Researcher: The target is a bacterial enzyme of the catechol 2,3-dioxygenase-like lactoylglutathione lyase family.

Target sequence: MFSHVQLGARDLSRMIRFYDDVLAELGLKRAANVDDIAGVIWKKAGQRWPQFVVNVPYNGLPATWGNGCQISFAAVSPDAVASAWSVALACGGYDEGEPGIRPLYNEDFYSAYCRDPEGNKLSFVFAGGLSDSFKGI

Starting antibody Fv, with heavy (HC) and light (LC) chains each numbered sequentially: VH: QVQLQQPGAELVKPGASVKLSCKASGYTFTNYFIHWVKQRPGRGLEWIGRIHPKFDYIAYNEKFKSKATLQVDKPSSTAYMQLSSLTSEDSAVYYCAREDLVKTPGMEYWGQGTTLTVSS VL: QAVVTQESALTTSPGETVTLTCRSSTGAVTTGNSANWVQEKPDHLFTGLIGGTSNRAPGVPARFSGSLIGDKAALTITGGQTEDEAIYFCALYYSNVYVFGGGTKLTVL

Co-folded model of the target and the binder:
């Protein structure tokens, strides 16, 4: 569906530190030698796409977060959801909803919510059909 | 008023294990990473690893994965590093340092260090 | 493992500006390496100065600044003072681990 998703950062070093640790809980690794694009890419090892990108804004102005925006990362298990959420809070994120089932969406829709250090809203999601796709990667 | 208190010295025999302590005060212990660093004369500094006290989230320098074990005791606000199978190469000064993740530079507050001597 | 390289020694005078550098064996140092600068004074007194390439720790004098210059991380001391005589270590971040440089001994004459 997506080739990539991209966020701007005001403090790239801080955001890299946050996402390195959080995305590792989801099986995503920082791509090597991403030095010349004013940013950083995370992806699954051995795959080119999809990518998560954090960089400085192209127009040179400070990054902002968007009210009503959310980036949702797929997780392979409820434990991965909880781990990613816990690591996010340890690394300077903010709590927006503890790990739990959200029965309004699906009987096995398990999710958690946070904001990164610069206020971008995130979720980590385990769900039935989604989990089968992840396990097959 | 942030303080990381370490014992000044430890003397141990080769082949033994030792558990070095780092008692934190002046802040909420469970909210910050604790790093461990080794200093040998003429060898500079070596980063050993870090631990988050609340989540037991631990990362190690691969060189030290079989040598060091990081732990915390939340009730006493104390971080520990256990070093196993000691040799003369482990004789060094060992520091703990608190990391303020996002707002300030990484390892800003340091303990005074524990001098470990491994001697027969 | 990556190797981090610093000048072994530099000399400056009070009031002068001096720049210390920190190079990575893996290529150009970027903001992704989250450079840290730490000061060691006599009797093993360590103080963090800079983290995240340019973020000054609380209480650190404004004469200390961090930046990227060319392919390296840099610590610049603008208007150095005799009390700045110390050993300065940089550390570079490589995906959840830090690697320290060998340290630069700064002499202020």
């Amino acid at each position: 569906m997506f080739s990539h998703v991209q966020l701007g950062a005001r403090d790239l070093s801080r955001m890299i530190r946050f996402y390195d640790d959080v995305l590792a809980e989801l099986g995503l690794k920082r791509a090597a030698n991403v030095d010349d694009i004013a940013g950083v890419i995370w992806k699954k090892a051995g795959q080119r796409w999809p990518q998560f990108v954090v960089n400085v804004p192209y127009n040179g102005l400070p990054a902002t977060w968007g009210n009503g925006c959310q980036i949702s990362f797929a997780a392979v298990s409820p434990d991965a959801v909880a781990s990613a959420w816990s690591v996010a809070l340890a690394c300077g994120g903010y709590d927006e909803g503890e790990p739990g089932i959200r029965p309004l969406y699906n009987e096995d829709f398990y999710s958690a919510y946070c904001r990164d250090p610069e206020g971008n809203k995130l979720s980590f999601v385990f769900a039935g059909g989604l989990s089968d796709s992840f396990k097959g990667i | 008023q942030v303080q990381l208190q370490q014992p000044g010295a430890e003397l141990v025999k080769p082949g033994a294990s030792v558990k070095l302590s780092c008692k934190a005060s002046g802040y909420t212990f469970t909210n910050y990473f604790i790093h461990w660093v080794k200093q040998r004369p003429g060898r500079g500094l070596e980063w050993i690893g870090r631990i988050h006290p609340k989540f037991d989230y631990i990362a190690y320098n691969e060189k030290f994965k079989s040598k060091a074990t990081l732990q915390v005791d939340k009730p006493s606000s104390t971080a520990y590093m256990q070093l196993s199978s000691l040799t003369s190469e482990d004789s060094a000064v060992y520091y703990c340092a608190r990391e303020d993740l996002v707002k300030t530079p990484g390892m800003e507050y340091w303990g005074q260090g524990t001098t470990l001597t491994v001697s027969s | 493992q990556a190797v981090v390289t610093q000048e072994s020694a530099l000399t400056t005078s009070p009031g002068e500006t001096v720049t210390l550098t920190c190079r990575s064996s893996t290529g150009a140092v970027t903001t992704g390496n989250s450079a840290n600068w730490v000061q060691e004074k006599p009797d093993h007194l360590f103080t963090g100065l800079i983290g995240g390439t340019s973020n000054r720790a609380p209480g650190v004098p404004a004469r200390f600044s961090g930046s990227l210059i060319g392919d390296k991380a840099a610590l610049t001391i603008t208007g150095g003072q005799t009390e700045d005589e110390a050993i300065y270590f940089c550390a570079l971040y490589y995906s959840n681990v830090y690697v320290f440089g060998g340290g630069t001994k700064l002499t202020v004459l």

Modeller: All structures and binding effects discussed here are computed predictions, not measurements.

Researcher: What does LC G32→Y do in CDR-L1?

Modeller: The glycine's backbone hydrogen-bonds to target R30. The replacement is predicted to be deleterious, and no reliable pose emerges. A bulky ring may not fit where the backbone comes so close to the target.

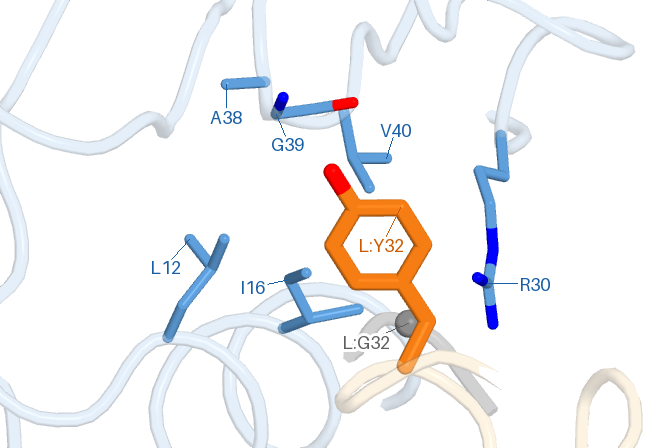
LC G32→Y near target L12, I16 and R30, with the old side chain gray, the new one orange and target residues blue. Only one of the repeated predictions is pictured each time, with dashes for its possible hydrogen bonds; the discussion ignores those that don't recur across predictions.

Researcher: And LC Y98→W, in CDR-L3?

Modeller: The tyrosine hydrogen-bonds to target R17. Tryptophan is predicted to be beneficial and enters the baseline. It rests against R17 instead, while LC S95 gains a hydrogen bond to target R30. The broader ring probably suits the arginine's flat, charged end.

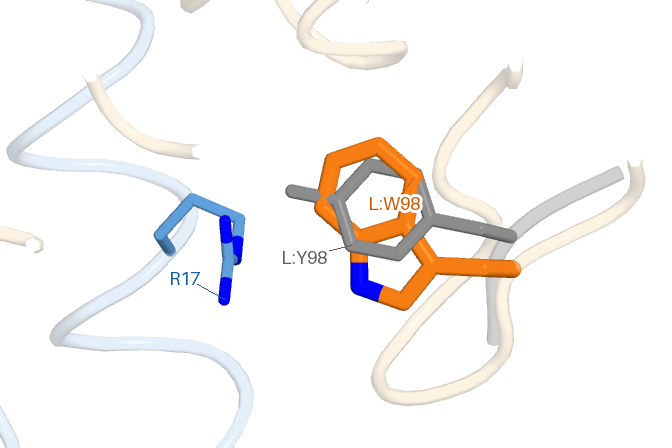
LC Y98→W beside target R17.

Researcher: How does HC F55→L fare?

Modeller: This CDR-H2 phenylalanine lies against target S86, L89 and A90, along a helix. The predicted effect is deleterious, with no dependable placement of the antibody. Leucine is also hydrophobic, but may cover this patch less well than a flat ring.

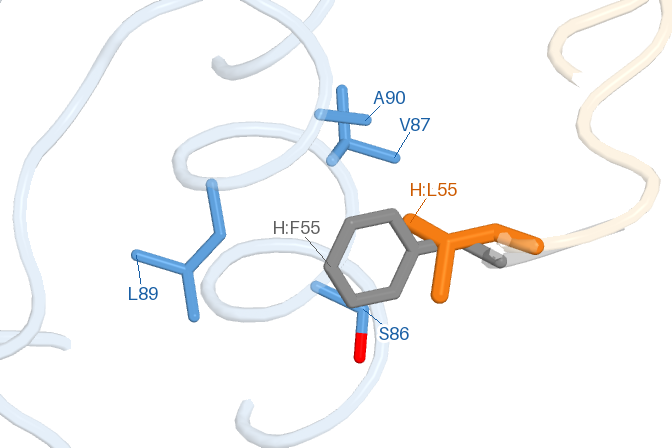
HC F55→L with target S86, V87, L89 and A90.

Researcher: What about HC F33→D + HC Y57→R + HC V102→T + LC S95→F?

Modeller: HC F33 touches target C91, and HC Y57 hydrogen-bonds to target D21 while contacting it and V87. HC V102 grazes target R14, and LC S95 bonds to target R30. The combination is predicted to be strongly deleterious, leaving no credible pose. Trading two contacting rings for charges could be costly, but no single replacement can be blamed.

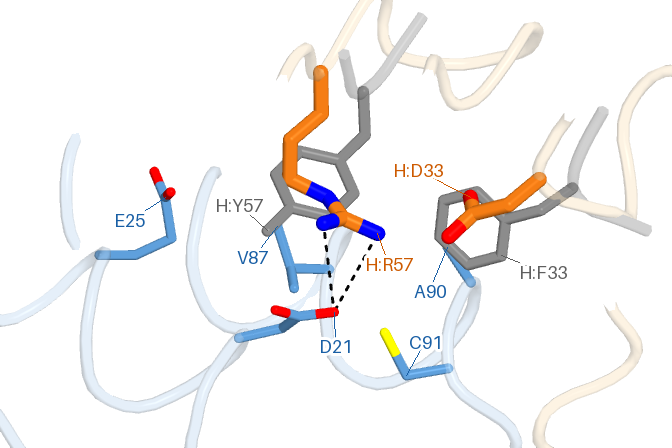
HC Y57→R and HC F33→D near target D21, V87, A90 and C91.

Researcher: What happens with HC E99→H?

Modeller: This CDR-H3 glutamate forms a salt bridge with target R17. Histidine is predicted to be strongly deleterious, and the complex cannot be placed reliably. Being mostly uncharged, it is probably a poor partner for arginine.

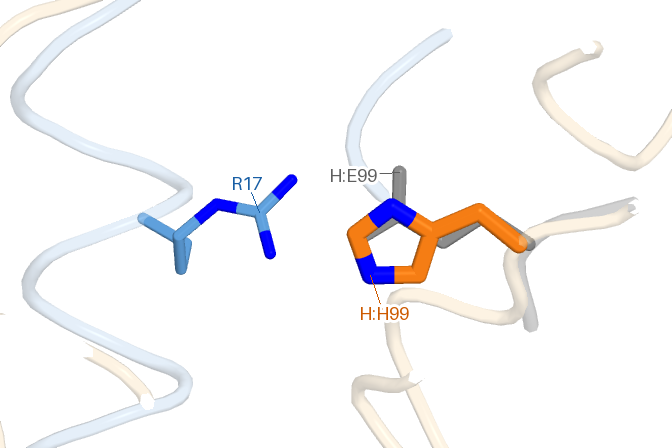
HC E99→H beside target R17, overlaid on the baseline pose.

Researcher: And HC E99→W?

Modeller: The starting point is the same salt bridge to target R17. Again the prediction is strongly deleterious, without a trustworthy pose. Tryptophan can stack on arginine, but here it removes the countercharge and may crowd the site.

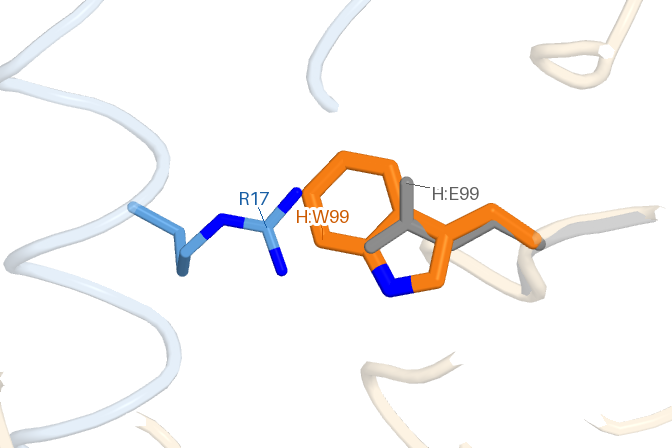
HC E99→W and target R17, shown in the baseline pose.

Researcher: How about HC E99→Q?

Modeller: Glutamine has nearly the shape of the glutamate that pairs with target R17. It is predicted to be strongly deleterious, and no convincing pose results. With size and hydrogen-bonding capacity largely retained, the missing negative charge is the likeliest cause.

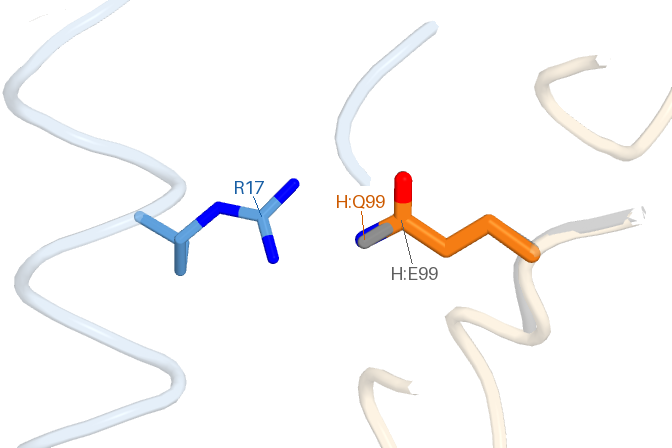
HC E99→Q superimposed on the baseline pose, next to target R17.

Researcher: What comes of HC E99→R + LC Y93→R + LC S95→N + LC W98→Y?

Modeller: HC E99, LC Y93 and LC W98 all contact target R17. LC Y93 also touches and hydrogen-bonds to target D20, and LC S95 bonds to target R30. This step is predicted to be strongly deleterious, and the binding mode is unresolved. Two new positive charges near R17 could repel it, though the individual effects cannot be separated.

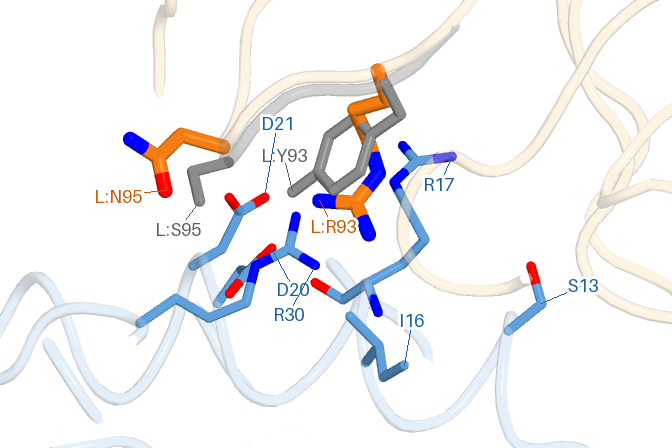
LC Y93→R and LC S95→N on the baseline pose, near target R17, D20 and R30.

Researcher: What does HC L101→V do?

Modeller: This CDR-H3 leucine touches target R17 and C91. Valine is predicted to be neutral, so the baseline keeps leucine. The shorter side chain retains only C91, and LC S95 loses its bond to target R30. Meanwhile HC V102 settles against target R14 and LC Y93 gains a hydrogen bond to target D21, so losses and gains may cancel.

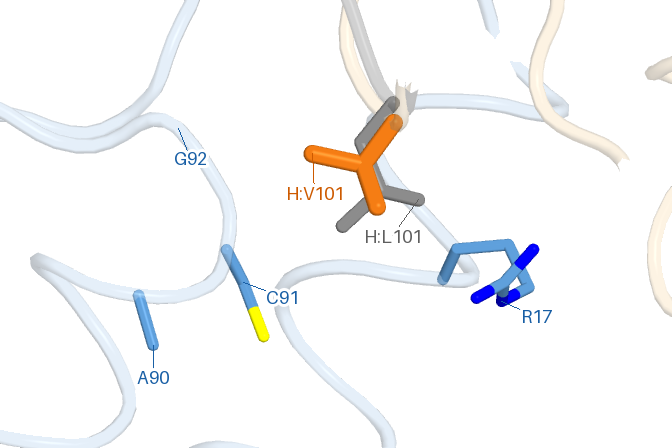
HC L101→V with target R17, A90, C91 and G92.

Researcher: And HC H52→Q, in CDR-H2?

Modeller: The histidine sits against target A90 and hydrogen-bonds to its backbone. Glutamine is predicted to be beneficial and is carried forward. It keeps the packing, though not the hydrogen bond. HC Y57 now reaches A90 too, and HC V102 gains a backbone hydrogen bond to target R14 and contact with target G92. A more flexible side chain may let the surrounding loops fit more closely.

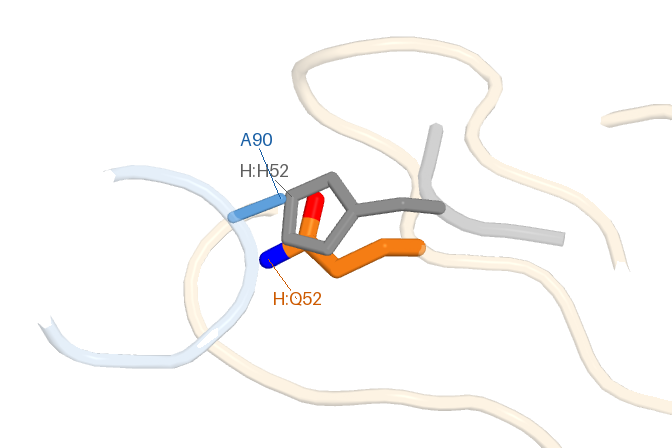
HC H52→Q beside target A90.

Researcher: What about LC S95→N on its own?

Modeller: This CDR-L3 serine hydrogen-bonds to target R30. The replacement is predicted to be strongly deleterious. Asparagine only brushes target D20 and R30. The lost bond may contribute, but the contacts do not readily explain so large an effect.

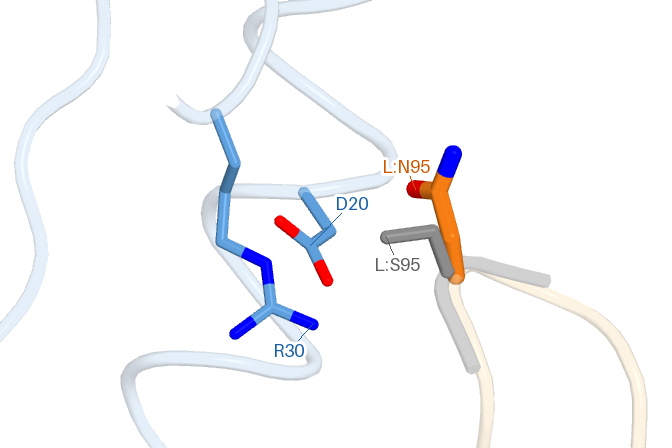
LC S95→N near target D20 and R30.

Researcher: How does HC E99→W behave now that the baseline has HC Q52?

Modeller: The glutamate still forms its salt bridge with target R17. The predicted outcome is strongly deleterious once more, with no reliable pose. The added contacts elsewhere apparently cannot make up for the charge pair.

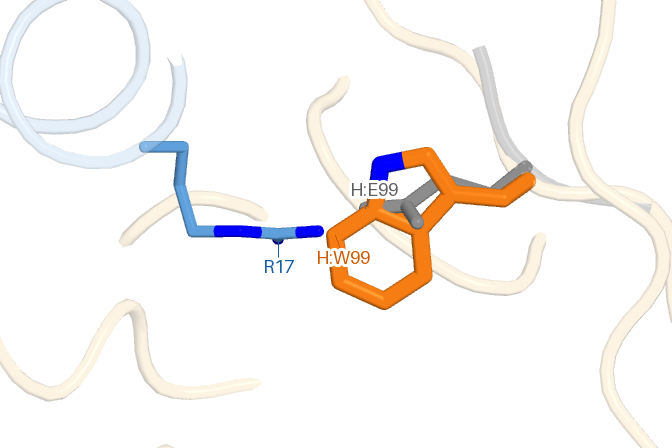
HC E99→W laid over the baseline pose, beside target R17.

Researcher: And HC F55→Y?

Modeller: In this baseline, the phenylalanine contacts target S86 and L89. Tyrosine is predicted to be deleterious. Its ring touches L89 and A90 instead, perhaps shifted to accommodate the hydroxyl. Taken with leucine, this suggests the patch prefers a flat, wholly nonpolar side chain.

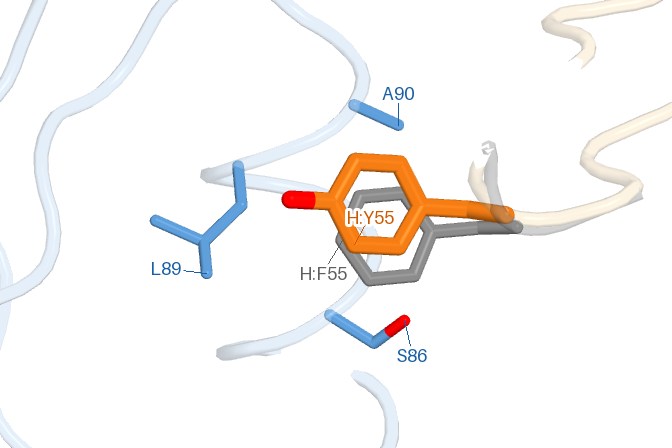
HC F55→Y with target S86, L89 and A90.

Researcher: What happens with HC F29→S + HC Y32→I + HC I58→T + LC S95→N?

Modeller: HC F29 and Y32, in CDR-H1, and HC I58, in CDR-H2, make no consistent target contact. LC S95 bonds to target R30. Together the replacements are predicted to be beneficial, and all four join the baseline.

The new HC residues make no consistent contact either, and LC N95 only skims target D20 and R30. LC N96 gains a hydrogen bond to target D21, and HC R50 is no longer close to the like-charged target R17. HC F33 loses target C91, and HC F55 loses target S86. Since LC S95→N alone had the opposite effect, the HC replacements as a group may reshape the loops and ease that repulsion. None can be credited individually.

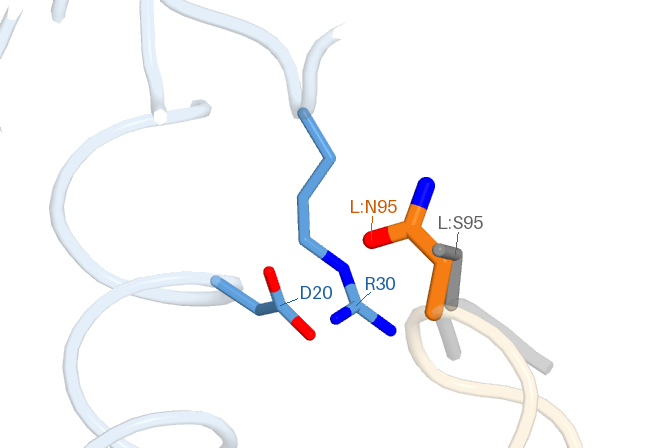
LC S95→N with target D20 and R30.

Researcher: What does LC Y93→R do alone?

Modeller: This CDR-L3 tyrosine lies against target R17 and D20 and hydrogen-bonds to D20. Arginine is predicted to be strongly deleterious, giving no dependable pose. It could in principle pair with D20, but losing the ring and placing a positive charge beside R17 probably outweigh that.

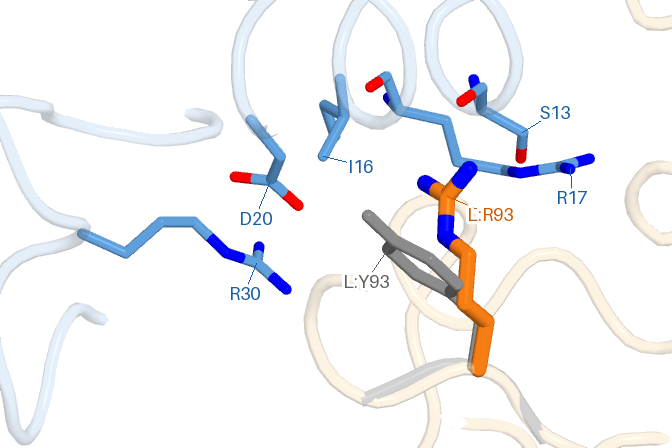
LC Y93→R overlaid on the baseline pose, near target R17, D20 and R30.

Researcher: And HC E99→T?

Modeller: The glutamate remains paired with target R17. Threonine is predicted to be strongly deleterious. The antibody adopts a different pose, in which threonine makes no consistent target contact. This suggests that the salt bridge helps set the antibody's orientation.

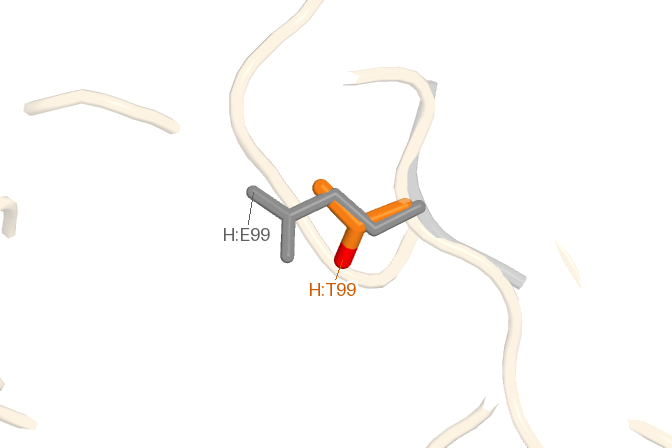
HC E99→T, with the previous binder laid onto the new pose and no target residue near enough to draw.

Researcher: Which design comes out best overall?

Modeller: The one carrying HC F29→S + HC Y32→I + HC H52→Q + HC I58→T + LC S95→N + LC Y98→W. It is predicted to be a large improvement on the start, with moderate confidence in the interface.

Its sequence: VH: QVQLQQPGAELVKPGASVKLSCKASGYTSTNIFIHWVKQRPGRGLEWIGRIQPKFDYTAYNEKFKSKATLQVDKPSSTAYMQLSSLTSEDSAVYYCAREDLVKTPGMEYWGQGTTLTVSS VL: QAVVTQESALTTSPGETVTLTCRSSTGAVTTGNSANWVQEKPDHLFTGLIGGTSNRAPGVPARFSGSLIGDKAALTITGGQTEDEAIYFCALYYNNVWVFGGGTKLTVL

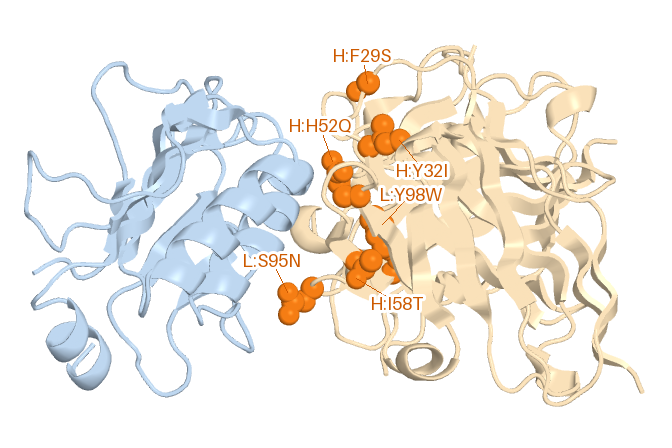
The final complex, with the target pale blue, the binder pale orange and side chains that differ from the start as orange spheres.

Researcher: So what does this target want from a binder?

Modeller: The predictions favor building around target R17, with a negative charge at HC E99 and aromatic rings at LC Y93 and LC W98. Nearby acids take polar partners: target D20 bonds to LC Y93, and target D21 to HC R50, HC Y57 and LC N96. Backbone hydrogen bonds link LC T31 to target S13 and HC V102 to target R14.

The target patch from V87 to C91 suits mostly nonpolar packing from HC F55, Y57 and L101, where valine is also tolerated. Flexible, polar HC Q52 touches target A90 and, in the final design, bonds to its backbone.

The predictions argue against removing the charge at HC 99, placing arginine at LC 93 or tyrosine at LC 32, and swapping HC F55 for leucine or tyrosine. Asparagine at LC 95 is favored only alongside the three HC replacements that came with it.